Designing an antibody Fv against LAMTOR5

The binder covers a patch of Ragulator complex protein LAMTOR5 made of an N-terminal loop, the helix that follows it, and neighbouring strands and loops. Much of this surface is nonpolar, with a few charged side chains among the greasy ones.

The target sequence is: MIRPLTLVCMLCVRMKNPSIVGVLCTDSQGLNLGCRGTLSDEHAGVISVLAQQAAKLTSDPTDIPMVCLESDNGNIMIQKRDGITVAVHKMAS

The starting antibody is: VH: QVQLQESGPGLVKPSETLSLTCTVSGGSDDDYYDSWIRQPPGKGLEWIGYIDDDEYTDYNPSLRSRVTISVDTSKNQFSLKLSSVTAADTAVYYCARNTLSDDDGDEAEVIWGQGTMVTVSS VL: DIQMTQSPSSLSASVGDRVTITCQASQDIIKYFNWYQQKPGKAPKLLIYDASTLYTGVPSRFSGSGSGTDFTFTISSLQPEDIATYYCQQAIKFPLTFGLGTKVDIK

Predicted structure:
């Protein structure tokens, strides 16, 4: 998907899925670029650190790891893309 | 073809509420967000805020205490209210739509209205 | 808020000249960055998005480059219809912010 104008388009597309209850994007320094739902500004730093530490587990720079935090409240999936860290909170369907 | 047109009073008295409506015609119901942008005479562009098709909003912090953006989907309209206006709010006001592309190969569209001049004067 | 510092504020050039405008962001915006053209009395028109991708219908004499904090807009051969004010805009974070503009005139 090509998103030529704003990062907000990416957040809006993810919130169209009814299983997704939270989204958050951070920059490479952990600053909040935008969030909706169950994920908020206070989560940005922790999510960024998790993504950065997970990247150290791979030796192939093209192999982008995804961090999945599974709990009774569904999953939080975290992945770094194009200098942006994206977190999605998905409840069980 | 999507088209946007601003409407509303061109003259507003100080301390009153500036109220503008943007009417959207044409096009598909692709996901989108709609914005208000203003430009004081001879000056640059200032983003005011947006509302998307799920009615999420965000506003420029400099204006947040005075701004409300709303939508009336039955009329294909979205609106701006700016309260407690002063001469500093004199500007051309634009509405704009950005389509949200979720399809491979489709380019997102950016459509601007023609703009409407609003003067704040006694 | 992300400040966009655009230079020069104005320039004059002859038809056929190469014109270069720069824009600097106060923090890293990767490539979430746009260039707009505005002619007097008209709404801005998008020319370039994602720092370097031409919007549909935009002439190939317009180009953009850069990433991170430093961005450049170029008109390879200035034409009379290119008289306008050009604005840069960051598109990574709300509030969306614009440069102050560069007025381009023909000598």

Binder residues are marked HC for heavy chain or LC for light chain, and unmarked residues belong to the target. Numbering runs sequentially along each chain. Every structure and outcome here is computed, so each is a plausible estimate rather than a measurement. Each round mutates the baseline, the best design so far.

1. HC Tyr56 rests against Arg36, while HC Glu109 has no lasting target contact. With leucine in place of HC Tyr56 and aspartate in place of HC Glu109, which way would binding move? Downward, the prediction says, so the baseline stays. No reliable pose emerges. Losing an aromatic face against arginine may be the cost, but the two mutations cannot be separated.

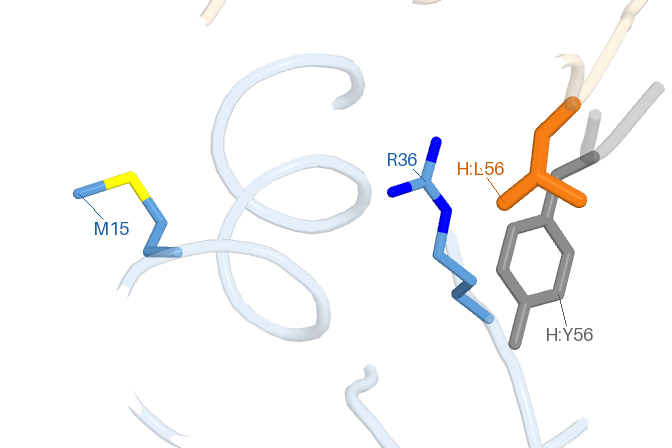
Leucine in place of HC Tyr56 near Met15 and Arg36, with the old side chain gray, the new one orange and target residues blue. Each close-up shows one of several predicted models, with close polar atoms joined by dashes; the text follows the consensus of the predictions, so the two can differ.

2. HC Val110 touches Leu5. What does threonine in its place do to affinity? Nothing meaningful is predicted, and valine is retained. The binder adopts a different pose, in which threonine has no steady partner. This suggests that the small nonpolar contact is dispensable, or that the new pose compensates.

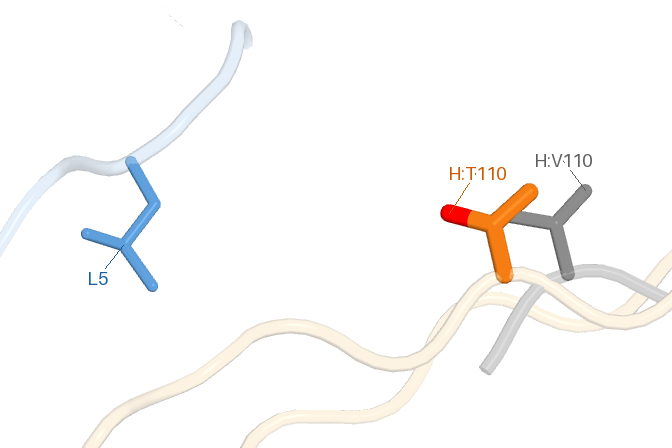
Threonine in place of HC Val110, shown with Leu5.

3. HC Asp52 touches Cys12 and forms a salt bridge with Arg36, while LC Asp50 grazes Arg3 and Pro4. What is expected from glutamate in place of HC Asp52 and tryptophan in place of LC Asp50? Probably improved binding, and both join the baseline. Glutamate keeps the same partners, and tryptophan lies against Arg3. LC Tyr32 gains Leu7, and hydrogen bonds link LC Asn34 to the Leu5 backbone and LC Thr53 to Arg3. HC Tyr50 loses its hydrogen bond to Arg36, and HC Asp54 leaves Lys16. A better grip on the N-terminal loop may outweigh these losses, though neither mutation is tested alone.

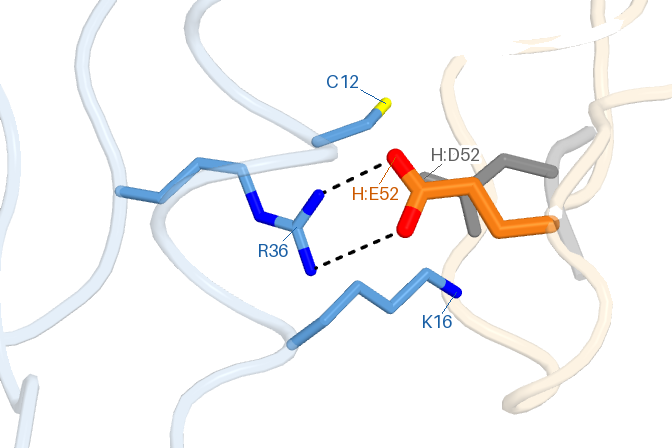
Glutamate in place of HC Asp52, shown with Cys12, Lys16 and Arg36.

4. HC Tyr33 hydrogen-bonds to Thr6 and leans on Val8. If the baseline takes methionine in its place, where does binding go? Upward, by prediction, and methionine is carried forward. It only brushes Val8 and Cys9, but HC Asp54 regains its salt bridge to Lys16. A flexible nonpolar side chain may let the heavy chain settle better along the helix.

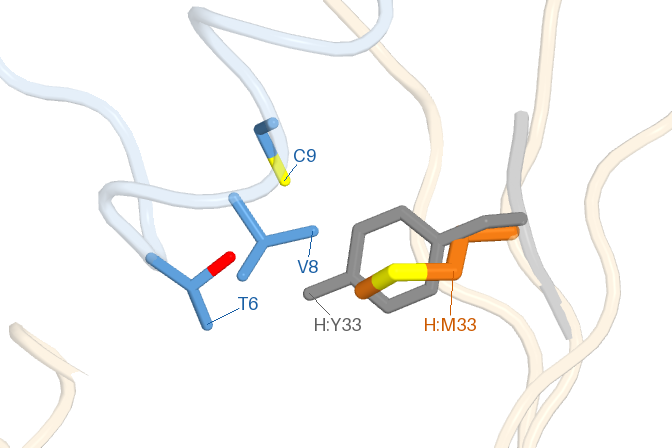
Methionine in place of HC Tyr33, shown with Thr6, Val8 and Cys9.

5. HC Tyr56 lies against Arg36, and LC Ile92 against Leu33. What do glutamate in place of HC Tyr56 and tryptophan in place of LC Ile92 do to affinity? They lower predicted affinity sharply, and both are dropped. Without a dependable pose, the cause could be the missing ring, the added bulk or both.

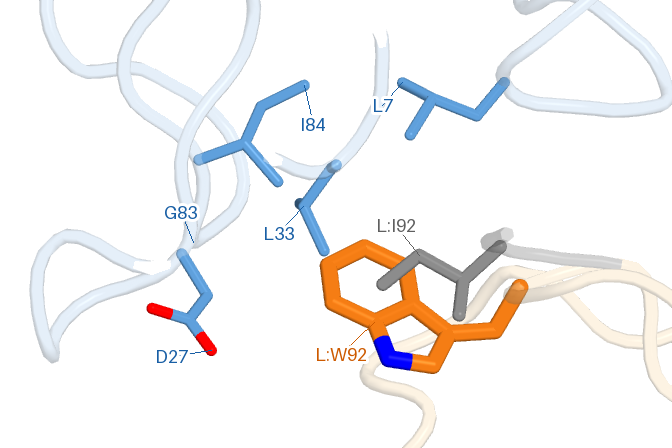
Tryptophan in place of LC Ile92, shown with Leu7, Asp27, Leu33, Gly83 and Ile84.

6. LC Ala91 touches Thr6 and shares a backbone hydrogen bond with Leu7, while HC Tyr56 still meets Arg36. What should we expect from phenylalanine in place of each? Probably diminished binding, so the baseline holds. In a different pose, HC Phe56 contacts Ile2, Pro4 and Arg36, and LC Phe91 contacts Leu7 and Leu11 without the hydrogen bond. A large ring may keep the two backbones apart, although the heavy-chain mutation could also contribute.

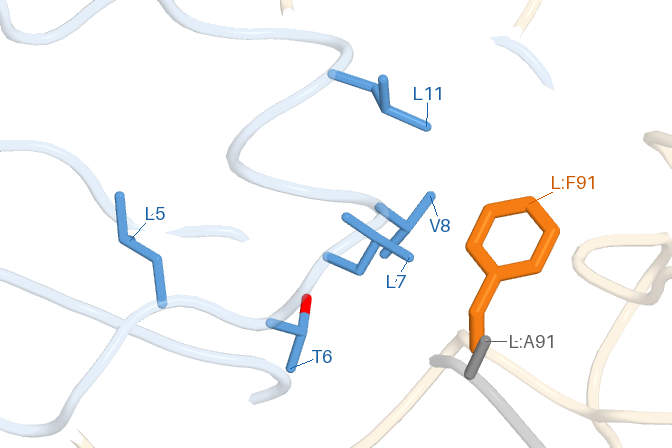
Phenylalanine in place of LC Ala91, shown with Leu5, Thr6, Leu7, Val8 and Leu11.

7. HC Asp103 has no steady partner, and the framework residue LC Tyr49 touches Leu5. Given asparagine in place of HC Asp103 and arginine in place of LC Tyr49, which way would binding move? Predicted binding falls, and neither is kept. Neither new residue holds the target. As the pose shifts, LC Tyr32 trades Pro4 and Leu7 for a hydrogen bond to the Asp82 backbone, and HC Glu52 loses a salt bridge to Lys16. Arginine plausibly makes a poor neighbour for leucine, but it is not tested alone.

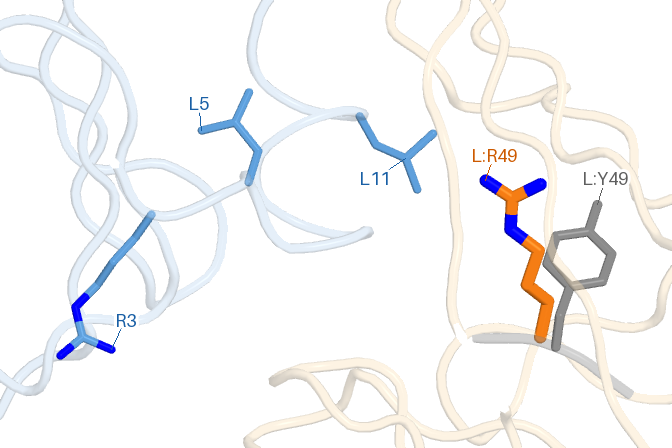
Arginine in place of LC Tyr49, shown with Arg3, Leu5 and Leu11.

8. In the baseline, HC Glu52 touches Cys12 and pairs with both Lys16 and Arg36, while HC Asp103 remains unengaged. What do tyrosine in place of HC Glu52 and methionine in place of HC Asp103 do to affinity? They are predicted to lower it and are discarded. Tyrosine keeps only Cys12, and methionine finds no stable contact. In the shifted pose, HC Asp54 switches from Lys16 to Arg36, HC Asp31 pairs with Lys16, HC Tyr50 leaves Val8 and LC Tyr32 leaves Pro4. The other acids seem unable to make up for the glutamate.

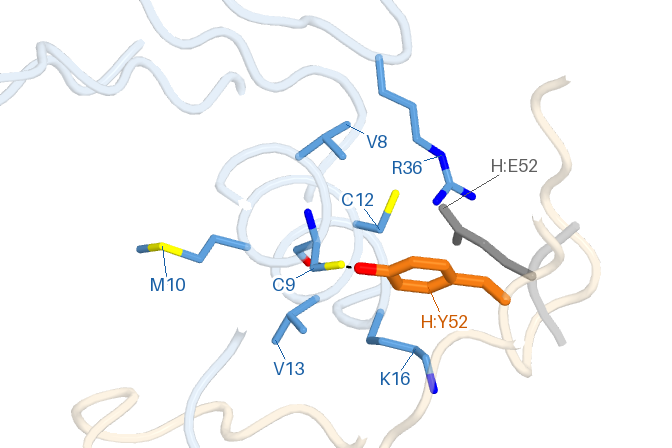
Tyrosine in place of HC Glu52, with target residues including Cys12, Lys16 and Arg36.

9. HC Met33 brushes Val8 and Cys9, and LC Ala91 holds Thr6 and the Leu7 backbone. What is the expected result of tyrosine in place of HC Met33 and leucine in place of LC Ala91? Probably much weaker binding, leaving the baseline unchanged. No trustworthy pose is found. Only the leucine distinguishes this design from that of round 3, which suggests that LC position 91 has little room for bulk.

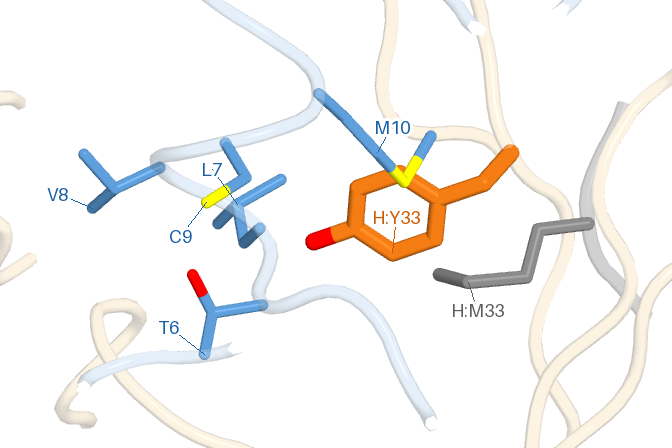
Tyrosine in place of HC Met33, shown with Thr6 through Met10.

10. HC Asp54 forms a salt bridge with Lys16. Suppose glutamate takes its place: where does binding go? Downward, as modelled, so aspartate stays. Glutamate makes no lasting contact and the pose shifts, with LC Lys31 pairing with Asp82 while LC Tyr32 loses Pro4 and Leu7. Since the charge is unchanged, side-chain length is the likely issue.

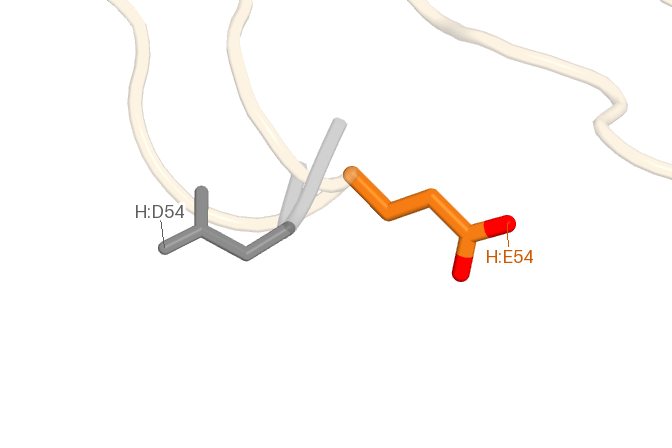
Glutamate in place of HC Asp54, with the old binder laid onto the new pose and no target residue near enough to draw.

11. HC Glu52 reaches Cys12, Lys16 and Arg36, whereas HC Asp106 has no regular partner. What do aspartate in place of HC Glu52 and tyrosine in place of HC Asp106 do to affinity? Computed affinity drops, and the baseline stands. Aspartate keeps only the Arg36 salt bridge. Tyrosine meets Val13 and HC Asp104 meets Ile2, but LC Leu96 loses Thr6. Together with rounds 3 and 8, this hints that HC position 52 needs both charge and reach, though it never changes alone.

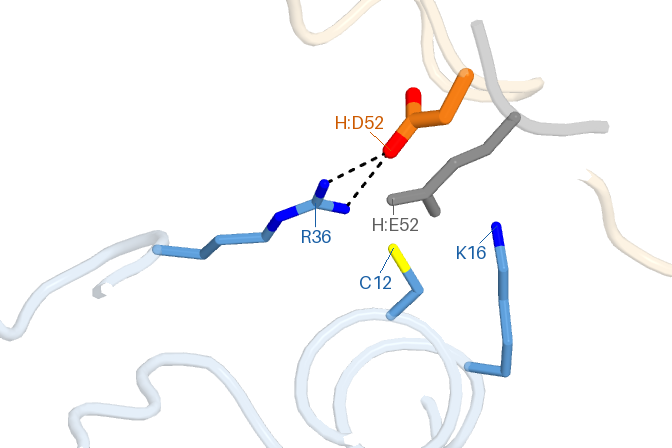
Aspartate in place of HC Glu52, shown with Cys12, Lys16 and Arg36.

12. HC Leu100 sits on Cys9 and Cys12, and LC Phe94 grazes Val8. What is expected from valine in place of HC Leu100 and leucine in place of LC Phe94? Probably much stronger binding, and both enter the baseline. Valine keeps both cysteines and adds Val13, leucine still only grazes Val8, and HC Asp104 gains Ile2. Smaller nonpolar side chains may fit the helix better, but these modest contact changes neither fully explain the gain nor assign it to one mutation.

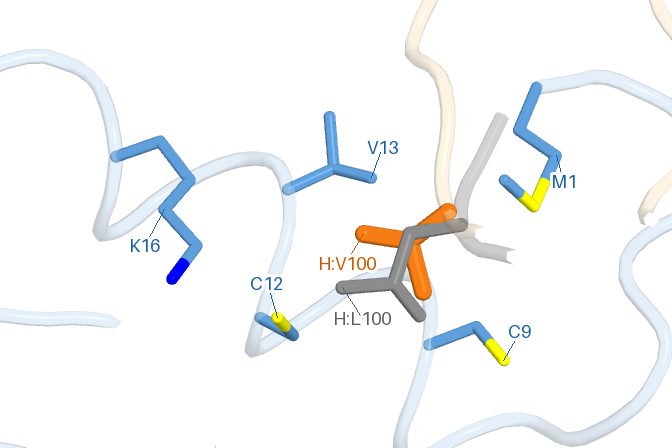
Valine in place of HC Leu100, shown with Met1, Cys9, Cys12, Val13 and Lys16.

13. LC Tyr32 nestles among Pro4, Thr6, Leu7 and Ile84. With glutamate in its place, which direction would binding take? Steeply downward, the prediction says, so tyrosine remains. Glutamate merely skims Arg3, Pro4, Thr6 and Leu7. Contacts around Leu5 rearrange, and LC Asn34 loses its hydrogen bond to that backbone. A charged group probably suits this largely nonpolar site far less than a broad ring does.

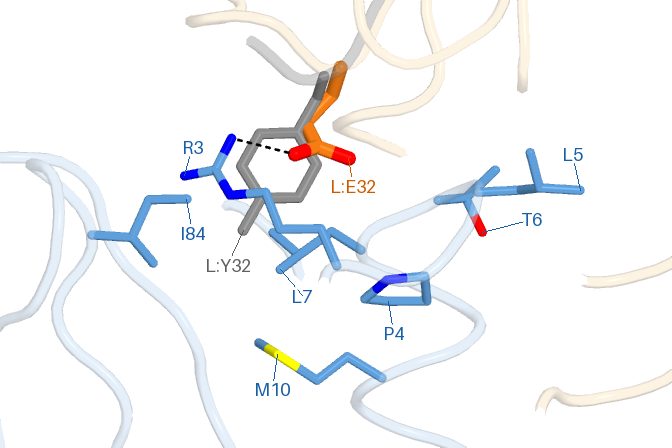
Glutamate in place of LC Tyr32, with target residues including Arg3, Pro4, Thr6, Leu7 and Ile84.

14. HC Tyr50 touches Val8 and hydrogen-bonds to Arg36, while LC Tyr32 spans Pro4, Thr6, Leu7 and Ile84. What do asparagine in place of HC Tyr50 and isoleucine in place of LC Tyr32 do to affinity? They greatly reduce modelled affinity and are set aside. Asparagine hardly reaches Val8, and isoleucine keeps only Leu7 and Ile84. LC Trp50 gains Asp82 and a hydrogen bond to the Pro4 backbone, apparently too little to compensate. Either lost ring could be responsible.

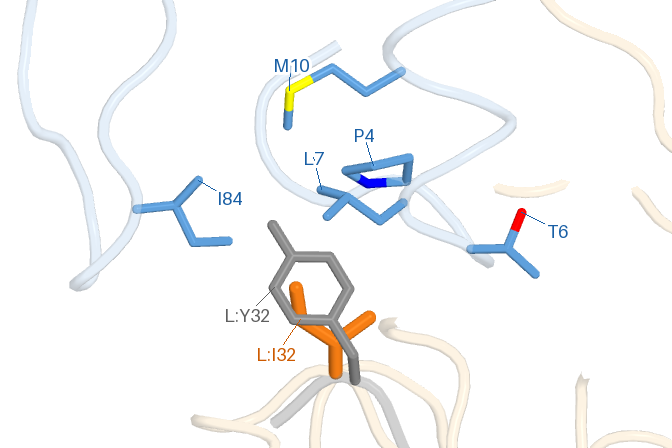
Isoleucine in place of LC Tyr32, shown with Pro4, Thr6, Leu7, Met10 and Ile84.

15. HC Asp31 lies against Lys16, and HC Tyr50 links Val8 and Arg36. What should follow from leucine in place of HC Asp31 and alanine in place of HC Tyr50? Much weaker binding is expected, and neither is adopted. Leucine touches Val13 and Lys16, but alanine has no steady contact, and the shifted pose takes LC Tyr32 off Pro4 and Thr6. Removing HC Tyr50 is common to this round and the previous one, making it a suspect, though losing an acid beside Lys16 may also matter.

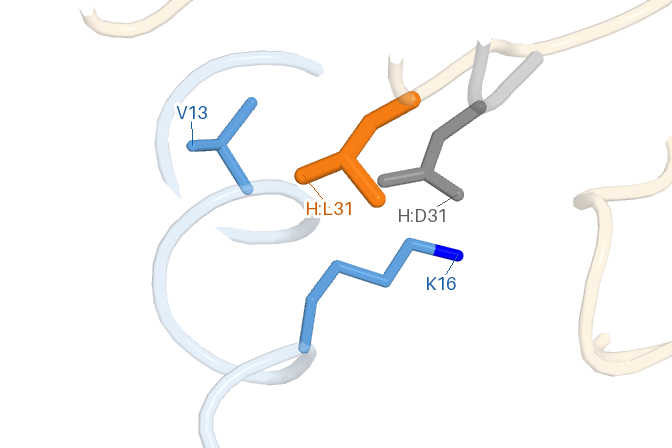
Leucine in place of HC Asp31, shown with Val13 and Lys16.

16. HC Ser101 lightly touches Met1 and Val13, and LC Ile30 rests on Gly83. If the baseline acquires asparagine in place of HC Ser101 and methionine in place of LC Ile30, where does binding move? Downward, by prediction, so both are left out. Methionine adds Ile84, but asparagine finds no steady partner, HC Tyr50 loses its hydrogen bond to Arg36 and HC Asp104 leaves Ile2. These losses may outweigh the extra packing.

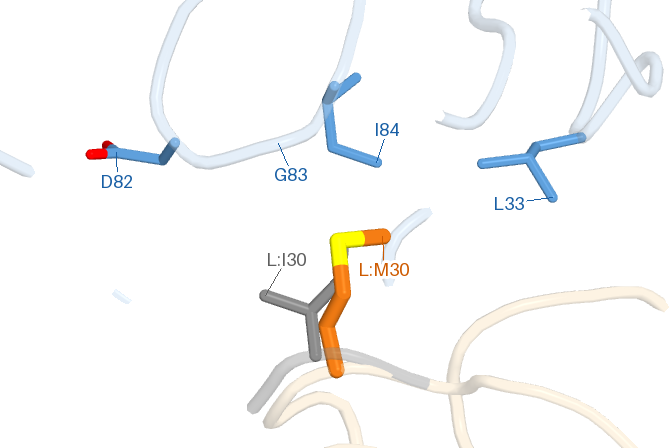
Methionine in place of LC Ile30, shown with Leu33, Asp82, Gly83 and Ile84.

The best design is the baseline from round 12, predicted to bind far better than the start. It carries HC Met33, HC Glu52, HC Val100, LC Trp50 and LC Leu94.

Its sequence is: VH: QVQLQESGPGLVKPSETLSLTCTVSGGSDDDYMDSWIRQPPGKGLEWIGYIEDDEYTDYNPSLRSRVTISVDTSKNQFSLKLSSVTAADTAVYYCARNTVSDDDGDEAEVIWGQGTMVTVSS VL: DIQMTQSPSSLSASVGDRVTITCQASQDIIKYFNWYQQKPGKAPKLLIYWASTLYTGVPSRFSGSGSGTDFTFTISSLQPEDIATYYCQQAIKLPLTFGLGTKVDIK

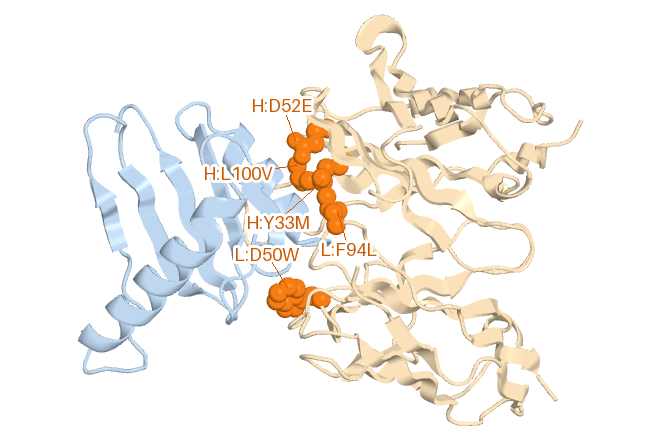
The final complex, with the target pale blue, the binder pale orange and side chains that differ from the start as orange spheres.

Along the target's helix, the predictions favor moderately sized nonpolar side chains: in the final design, HC Met33 and HC Val100 together cover Val8, Cys9, Cys12 and Val13. Beside Lys16 and Arg36, they favor acids of suitable length, with glutamate at HC 52 and aspartate at HC 54, supported by HC Asp53 and the rings of HC Tyr50 and HC Tyr56.

Around the N-terminal loop, they favor aromatic surfaces at LC Tyr32 and LC Trp50, and a small residue at LC 91, where the backbones meet. They argue against bulk at LC 91, an acid at LC 32 and a longer acid at HC 54. Less certainly, since those mutations come in pairs, they also discourage arginine at LC 49 and replacing the tyrosines at HC 50 and HC 56.